# Substitutions in a nanobody designed against a HutD-family protein

The target is a HutD-family protein from Kutzneria, or possibly one domain of it.

Target sequence: MRAGEHRSVPWRNGGGRTREIAVRGAGTDFDWRLSLAEVERDGPFSVFEGHERIITVVRGAGMELTVDGQRHVVRPHEPFRFAGGSRTGCRLLAGPVVNLNVMSRDGAAVSVGVPAELGGGTVAVVVLDGEVSVGGERLGPFDVALLSEEPGTRVVAVSPNPVVAVVRLPSPPAA

Starting nanobody, numbered sequentially along the chain: DVQLVESGGGLVQPGGSLRLSCAASESNFRRRTMAWYRQGPGEQRELVAVIERSGYPSYADSVKGRFTISRDNAKNMVYLLMSNLRPEDTAVYYCNRLFHDPWGQGTQVTVSS

Predicted complex (target, then binder):
Amino acid sequence: MRAGEHRSVPWRNGGGRTREIAVRGAGTDFDWRLSLAEVERDGPFSVFEGHERIITVVRGAGMELTVDGQRHVVRPHEPFRFAGGSRTGCRLLAGPVVNLNVMSRDGAAVSVGVPAELGGGTVAVVVLDGEVSVGGERLGPFDVALLSEEPGTRVVAVSPNPVVAVVRLPSPPAA
Amino acid sequence: DVQLVESGGGLVQPGGSLRLSCAASESNFRRRTMAWYRQGPGEQRELVAVIERSGYPSYADSVKGRFTISRDNAKNMVYLLMSNLRPEDTAVYYCNRLFHDPWGQGTQVTVSS
């Protein structure tokens, strides 16, 4: 684990595109991947065999996912977990959404709530609503702070009642 | 609880405009994503437009480019400006928090020659 500073990745793109924010591993056999994706039309999602997927709607009205024939309403700010290998289709409820995608081989967790002291295994903080400060840098909705696992990082509210998503990965086995 | 009062509906000709208003109670309004829904004759209630706490809007494809949702957080008001109205826009329009169950009376919009 290297010492380093967190990095902030501002959102800055429109259209039905995926922006990779962070990935661990190489090629198609990655260990985990964090991305923000705009979904502008109904349609199928890509399949990621061998990975678990967690989708959180960070902008927009939400969507209905059909996962292996079962329908699920995915509301804003409510993380939804499913197998990445599942056949998945999307129906937008009212216009485009922006999704936070966490794909992992060995499991991940996404929790949504108010800013708090960050626990072990935290790799990213995503602003869902309002404004926060991380290491002195001000972040707004759907901005991302990538963490280097340095102890002592705090998320500080700047606006009243901000909402963040915290992305955690399990610790790997000791080497 | 939030009380919701919709107003501004009426009879208009195709191509006309209306502005709907929604008055909400002060509690929880400015921290909530608000929405307009509509229910046409014999139809299920459908989501029309959404406005986030920040003012960021989202629209169903059927109304995008013709309807504009807005909010005034100081007055706890949500508005829906409807332009270029069509007969298929005929419905009772409801204001609510997104994905929230208690409904107001709604306001009738009728688009007819």

All structures and outcomes described here are computed predictions, and none has been tested by experiment.

## The CDR1 and CDR3 loops

Design 1 makes two substitutions in the starting nanobody, R30S in CDR1 and H100G in CDR3. Neither original residue has a stable contact with the target. According to the structural model, R30S/H100G increases binding. S30 and G100 make no stable contact either, and the binder's F99 even loses its packing against target P76, so the contacts do not explain the gain. Nor can it be assigned to one substitution. This design becomes the template, the best design so far, on which further substitutions are made and against which they are judged.

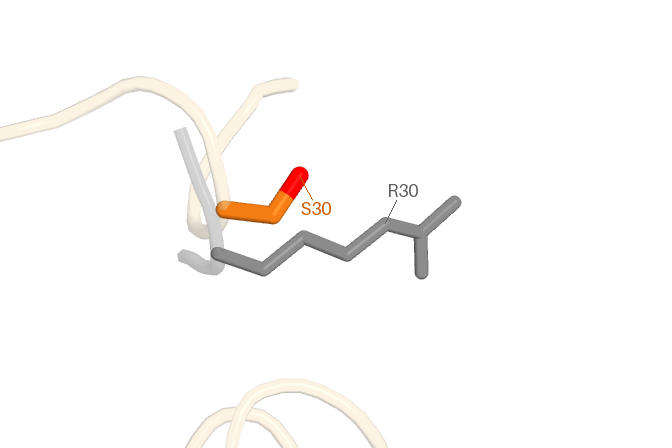
R30S, with the old side chain in gray and the new one in orange; target residues, blue in the close-ups, are too distant to appear here. Only one of the repeated predictions is pictured each time, with dashes for its possible hydrogen bonds; only those that persist from model to model count as bonds in the text.

## The CDR2 surface

Design 2 introduces V50I/R53N, both in CDR2. In the template, V50 packs against target A61. R53 lies against target D129, forms a salt bridge with it and donates a hydrogen bond to the backbone of target N161. On this prediction, V50I/R53N would make binding much weaker. The model cannot place the variant reliably, so its contacts are unknown. Asparagine is neutral and much shorter than arginine, which rules out the salt bridge, while isoleucine adds bulk beside A61. Either change could be responsible, and the template is retained.

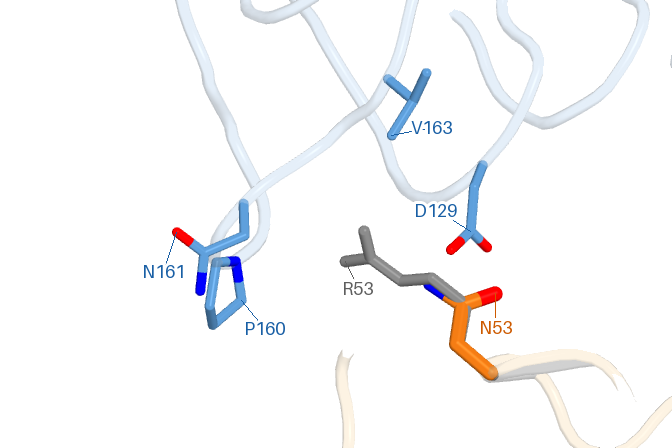
R53N overlaid on the template's pose, with target D129, P160, N161 and V163.

Design 3 tests Y56S, in CDR2, where the tyrosine packs against target R59. Benchmarked against the template, the Y56S variant ranks far lower for predicted binding. No dependable binding mode emerges. A tyrosine ring offers a broad face on which an arginine side chain can rest, and serine keeps a hydroxyl group but none of that surface. Loss of this packing is the likely cause.

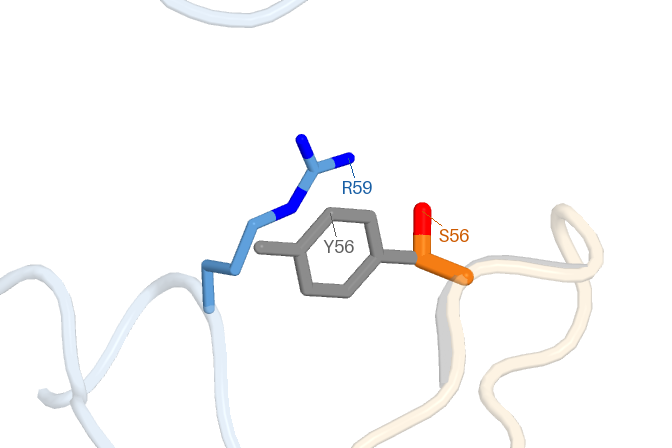
Y56S overlaid on the template's pose, beside target R59.

Design 4 combines R53K and Y59L in CDR2. R53 engages target D129 and N161, while the binder's Y59 forms a backbone-to-backbone hydrogen bond with target G95. The computed consequence for complex formation is a loss. L59 preserves the bond to G95, as is reasonable for an interaction that uses no side chain. K53 keeps the packing and salt bridge with D129 but loses the bond to the N161 backbone, and a hydrogen bond from the binder's R31 to N161 also disappears. Lysine's single amino group probably cannot serve both partners as arginine's wider guanidinium group does, although Y59L may contribute to the decline.

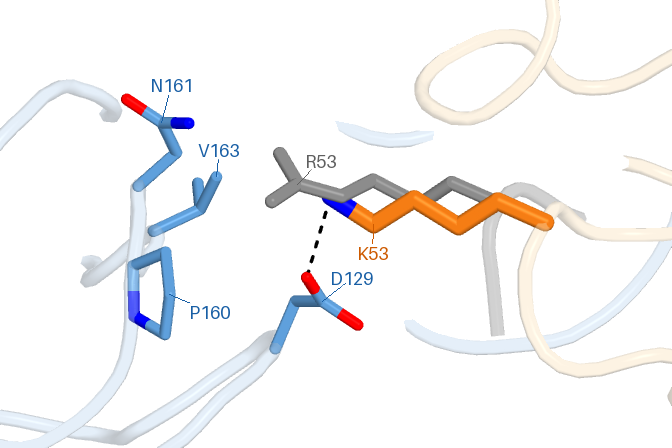
R53K among target D129, P160, N161 and V163.

Design 5 changes adjacent CDR2 residues with R53F/S54R. R53 supplies the salt bridge to target D129, which S54 only grazes. According to the structural model, R53F/S54R greatly decreases binding. The variant's position on the target is uncertain. Phenylalanine can provide neither the charge nor the hydrogen bond of R53, and an arginine one position along apparently does not compensate. It might also be repelled by target R59, but the two substitutions cannot be judged separately.

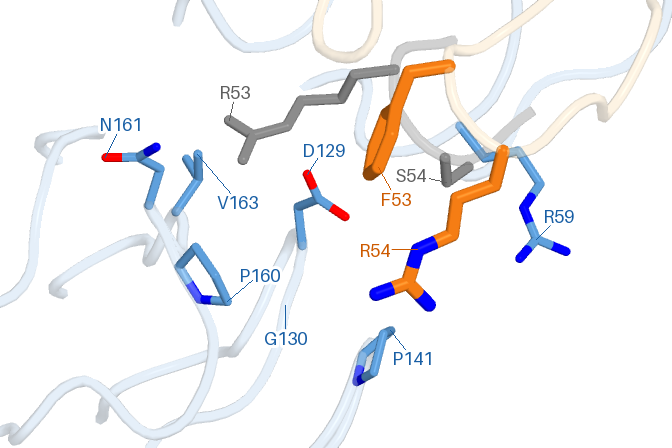
R53F/S54R with target R59, D129, G130, P141, P160, N161 and V163.

## Packing by CDR2 and CDR3

Design 6 pairs Y56W in CDR2 with L98V in CDR3. Y56 rests against target R59, and L98 against target A61 and P76. On this prediction, Y56W/L98V would make binding far weaker. The model settles on no convincing complex. Both substitutions preserve chemical class while altering shape: tryptophan may be too large for the tyrosine's place, and valine too short to reach the leucine's partners. The design does not reveal which matters more.

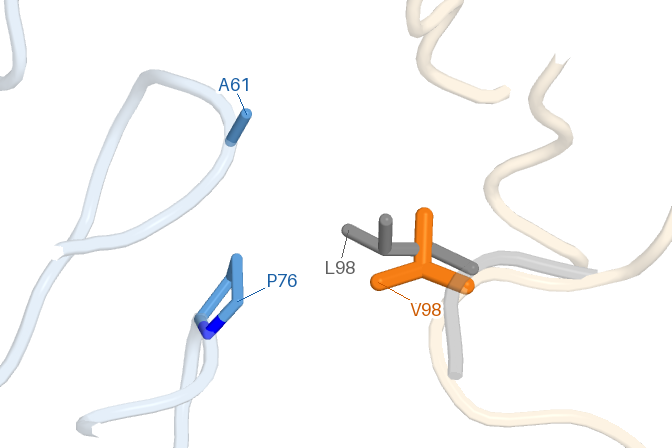
L98V overlaid on the template's pose, with target A61 and P76.

Design 7 replaces the tyrosine that packs against target R59 with an acidic residue, Y56D. Compared with the template, this variant ranks much lower for predicted binding. It has no reliable placement, and so offers no evidence of a new salt bridge. Together with Y56S, the result suggests that R59 is better served here by the tyrosine's size and flat surface than by a short polar group, even one of opposite charge.

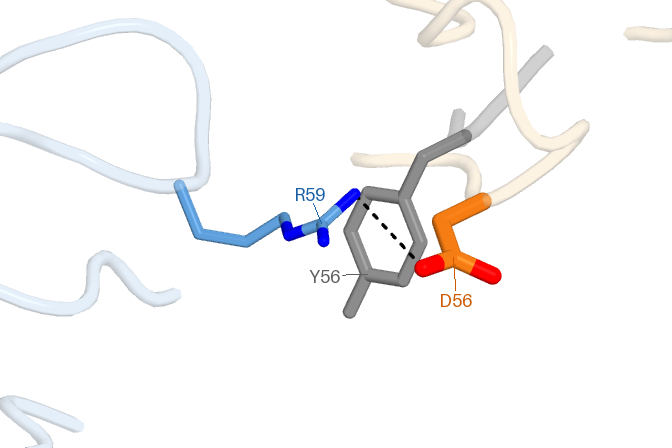
Y56D beside target R59.

Design 8 makes the single CDR2 substitution V50L, at the valine that packs against target A61. The predicted consequence for complex formation is a large loss. The model gives no trustworthy arrangement of the two proteins. Leucine is hydrophobic like valine but reaches farther, so limited room near A61 is a plausible explanation. Crowding could also have played a part in design 2, which includes V50I.

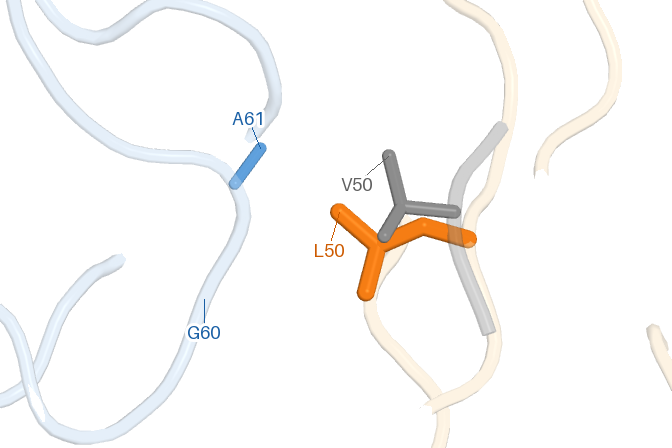
V50L near target G60 and A61.

Design 9 turns to CDR3 with F99L. In the template, the phenylalanine packs against target V73, R75 and L93. According to the structural model, F99L sharply decreases binding. The new contacts cannot be read with confidence. A phenyl ring can cover the aliphatic side chains of V73 and L93 while presenting a flat face to R75. Leucine is smaller and branched, and its hydrophobicity alone appears insufficient.

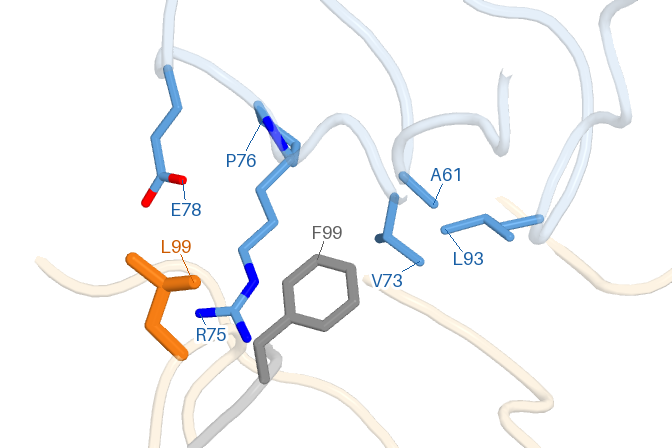
F99L overlaid on the template's pose, with target A61, V73, R75, P76, E78 and L93.

Design 10 introduces R53K/S54N in CDR2. R53 links target D129 with the N161 backbone, and S54 lies at the fringe of D129. On this prediction, R53K/S54N would make binding much weaker. As in design 4, K53 retains the packing and salt bridge with D129 and lacks the hydrogen bond to N161. N54 makes only glancing contact, now with target R59. The repeated loss of that bond supports a preference for arginine, but lysine is never tested alone, and the contacts do not explain why this decline is the larger one.

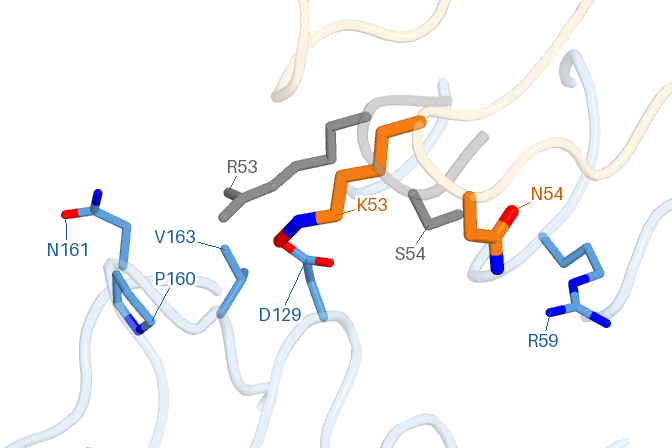
R53K/S54N with target R59, D129, P160, N161 and V163.

Design 11 places an aromatic ring in CDR2 with V50F, replacing the valine next to target A61. Benchmarked against the template, the V50F variant ranks far lower for predicted binding. No well-defined complex results. Target G60 and A61 have little or no side chain, so the binder probably approaches their backbone closely. A phenyl ring, like the leucine of design 8, may hold the two surfaces apart.

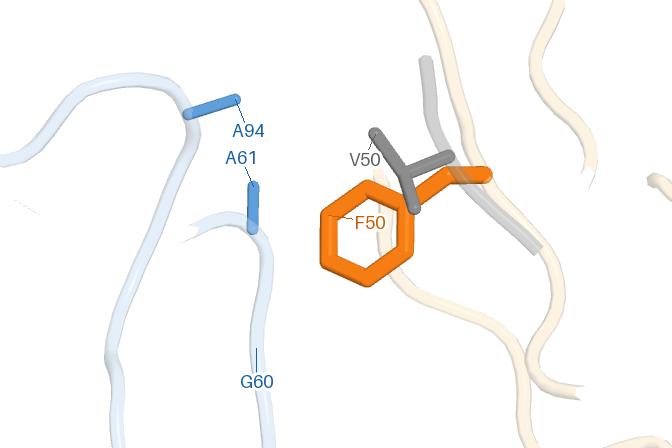
V50F near target G60, A61 and A94.

## Charged side chains of CDR2 and CDR3

Design 12 lengthens an acidic CDR3 side chain with D101E. The aspartate has no persistent contact with the target. The computed consequence for complex formation is essentially no difference. E101 likewise finds no lasting partner. A substitution that conserves charge and stays clear of the target probably has little to disturb, and the template keeps D101.

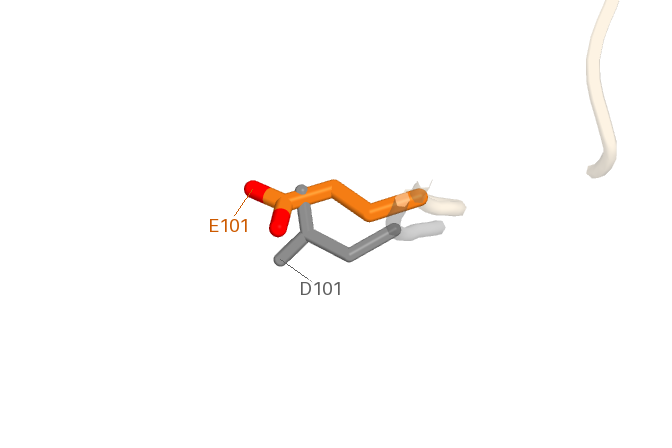
D101E, with no target residue near enough to be drawn.

Design 13 tests E52N in CDR2. In the template, E52 forms a salt bridge with target R59 and a hydrogen bond to the backbone of target G60. According to the structural model, E52N greatly decreases binding. The variant cannot be positioned with confidence. Asparagine can still form hydrogen bonds, but it is uncharged and one carbon shorter. It cannot reproduce the salt bridge and may also fall short of G60.

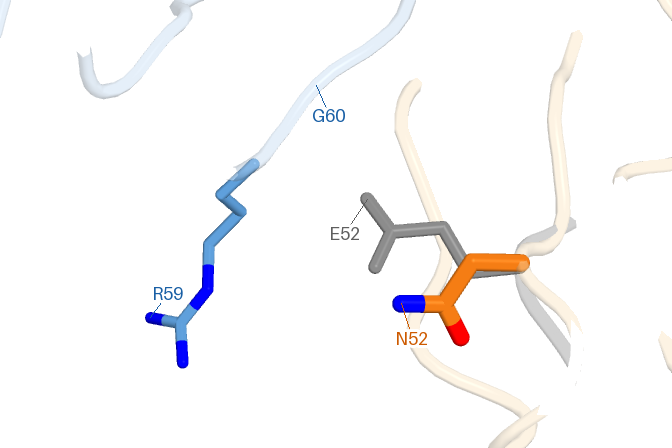
E52N with target R59 and G60.

Design 14 puts a basic residue in CDR2 with Y56K, in place of the ring that packs against target R59. On this prediction, Y56K would make binding far weaker. The binding mode is left unresolved. Repulsion between lysine and R59 may contribute, but neutral serine and acidic aspartate also fare badly here. The explanation common to all three is the loss of the tyrosine's packing surface.

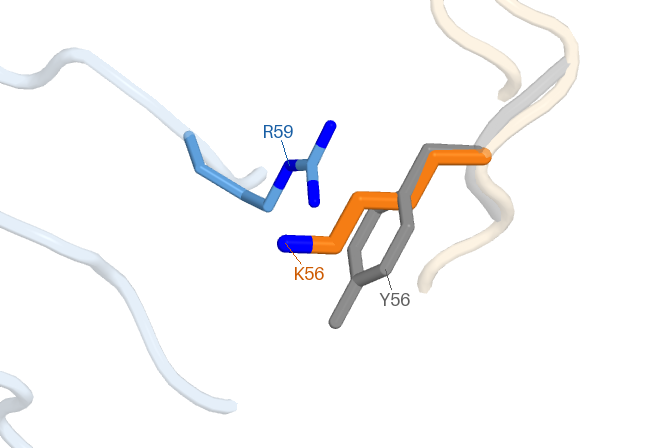
Y56K overlaid on the template's pose, beside target R59.

## The surface around target A61 and R75

Design 15 exchanges one ring for another in CDR3 with F99H. The phenylalanine covers target V73, R75 and L93. Compared with the template, the F99H variant ranks lower for predicted binding. H99 still packs against R75 but no longer against V73 or L93. The decline is milder than with F99L, which suggests that a flat ring preserves part of the interaction. The smaller, more polar imidazole seems less able to cover the hydrophobic residues.

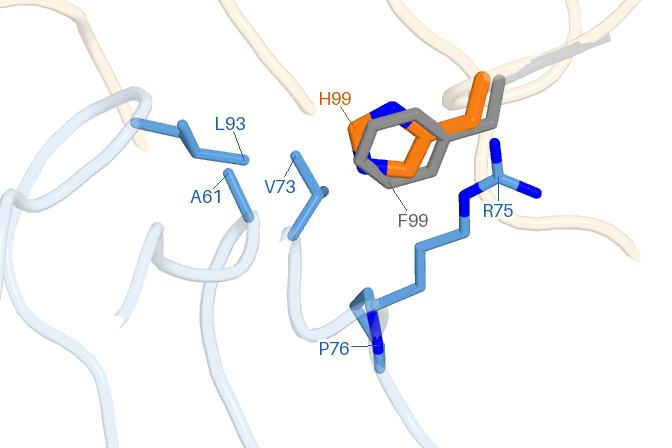
F99H with target A61, V73, R75, P76 and L93.

Design 16 shortens a CDR2 side chain with V50A, at the valine that packs against target A61. The predicted consequence for complex formation is a gain. A50 only brushes A61, while the binder's F99 regains its packing against target P76. Removing bulk may let the surfaces settle together, an inference consistent with the poor results of every larger residue tried at position 50. V50A is carried into the template.

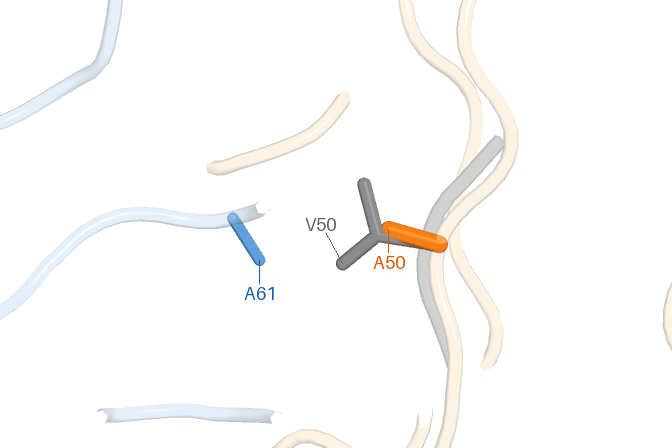
V50A beside target A61.

## The assembled interface

The best design overall is design 16, which carries R30S/V50A/H100G. It is predicted to bind better than the starting nanobody, and its interface is modelled with moderate confidence.

Final sequence: DVQLVESGGGLVQPGGSLRLSCAASESNFSRRTMAWYRQGPGEQRELVAAIERSGYPSYADSVKGRFTISRDNAKNMVYLLMSNLRPEDTAVYYCNRLFGDPWGQGTQVTVSS

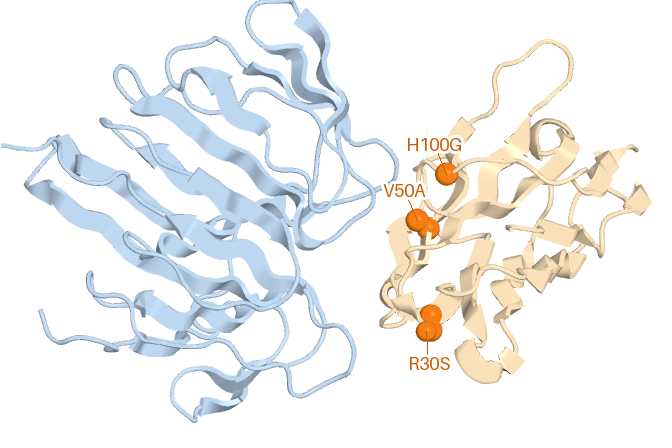
The final complex, with the target in pale blue, the binder in pale orange and the side chains that differ from the start as orange spheres.

The predictions favor a binder that meets target R59 with both charge and surface: E52 supplies the salt bridge and also bonds to the target's G60 backbone, while Y56 supplies a ring to pack against. At binder position 53 they favor arginine, which reaches both target D129 and the N161 backbone. Every design replacing it ranks lower, though each includes a second substitution.

In CDR3, the favored residue at position 99 is phenylalanine, whose hydrophobic ring covers target V73, R75, P76 and L93. The binder's L98 packs against target A61 and P76, its framework L47 against target L93 and A94, and its R31 against target N161, while its Y59 backbone bonds to target G95. The individual importance of these supporting contacts is not established.

Binder position 50 does best with a small side chain, alanine. S30 and G100 are favored as a pair, for reasons the contacts leave open, and position 101 accepts either acidic residue. The predictions argue against adding bulk near target A61, removing the charge of E52, or exchanging the rings of Y56 and F99 for smaller or non-aromatic side chains.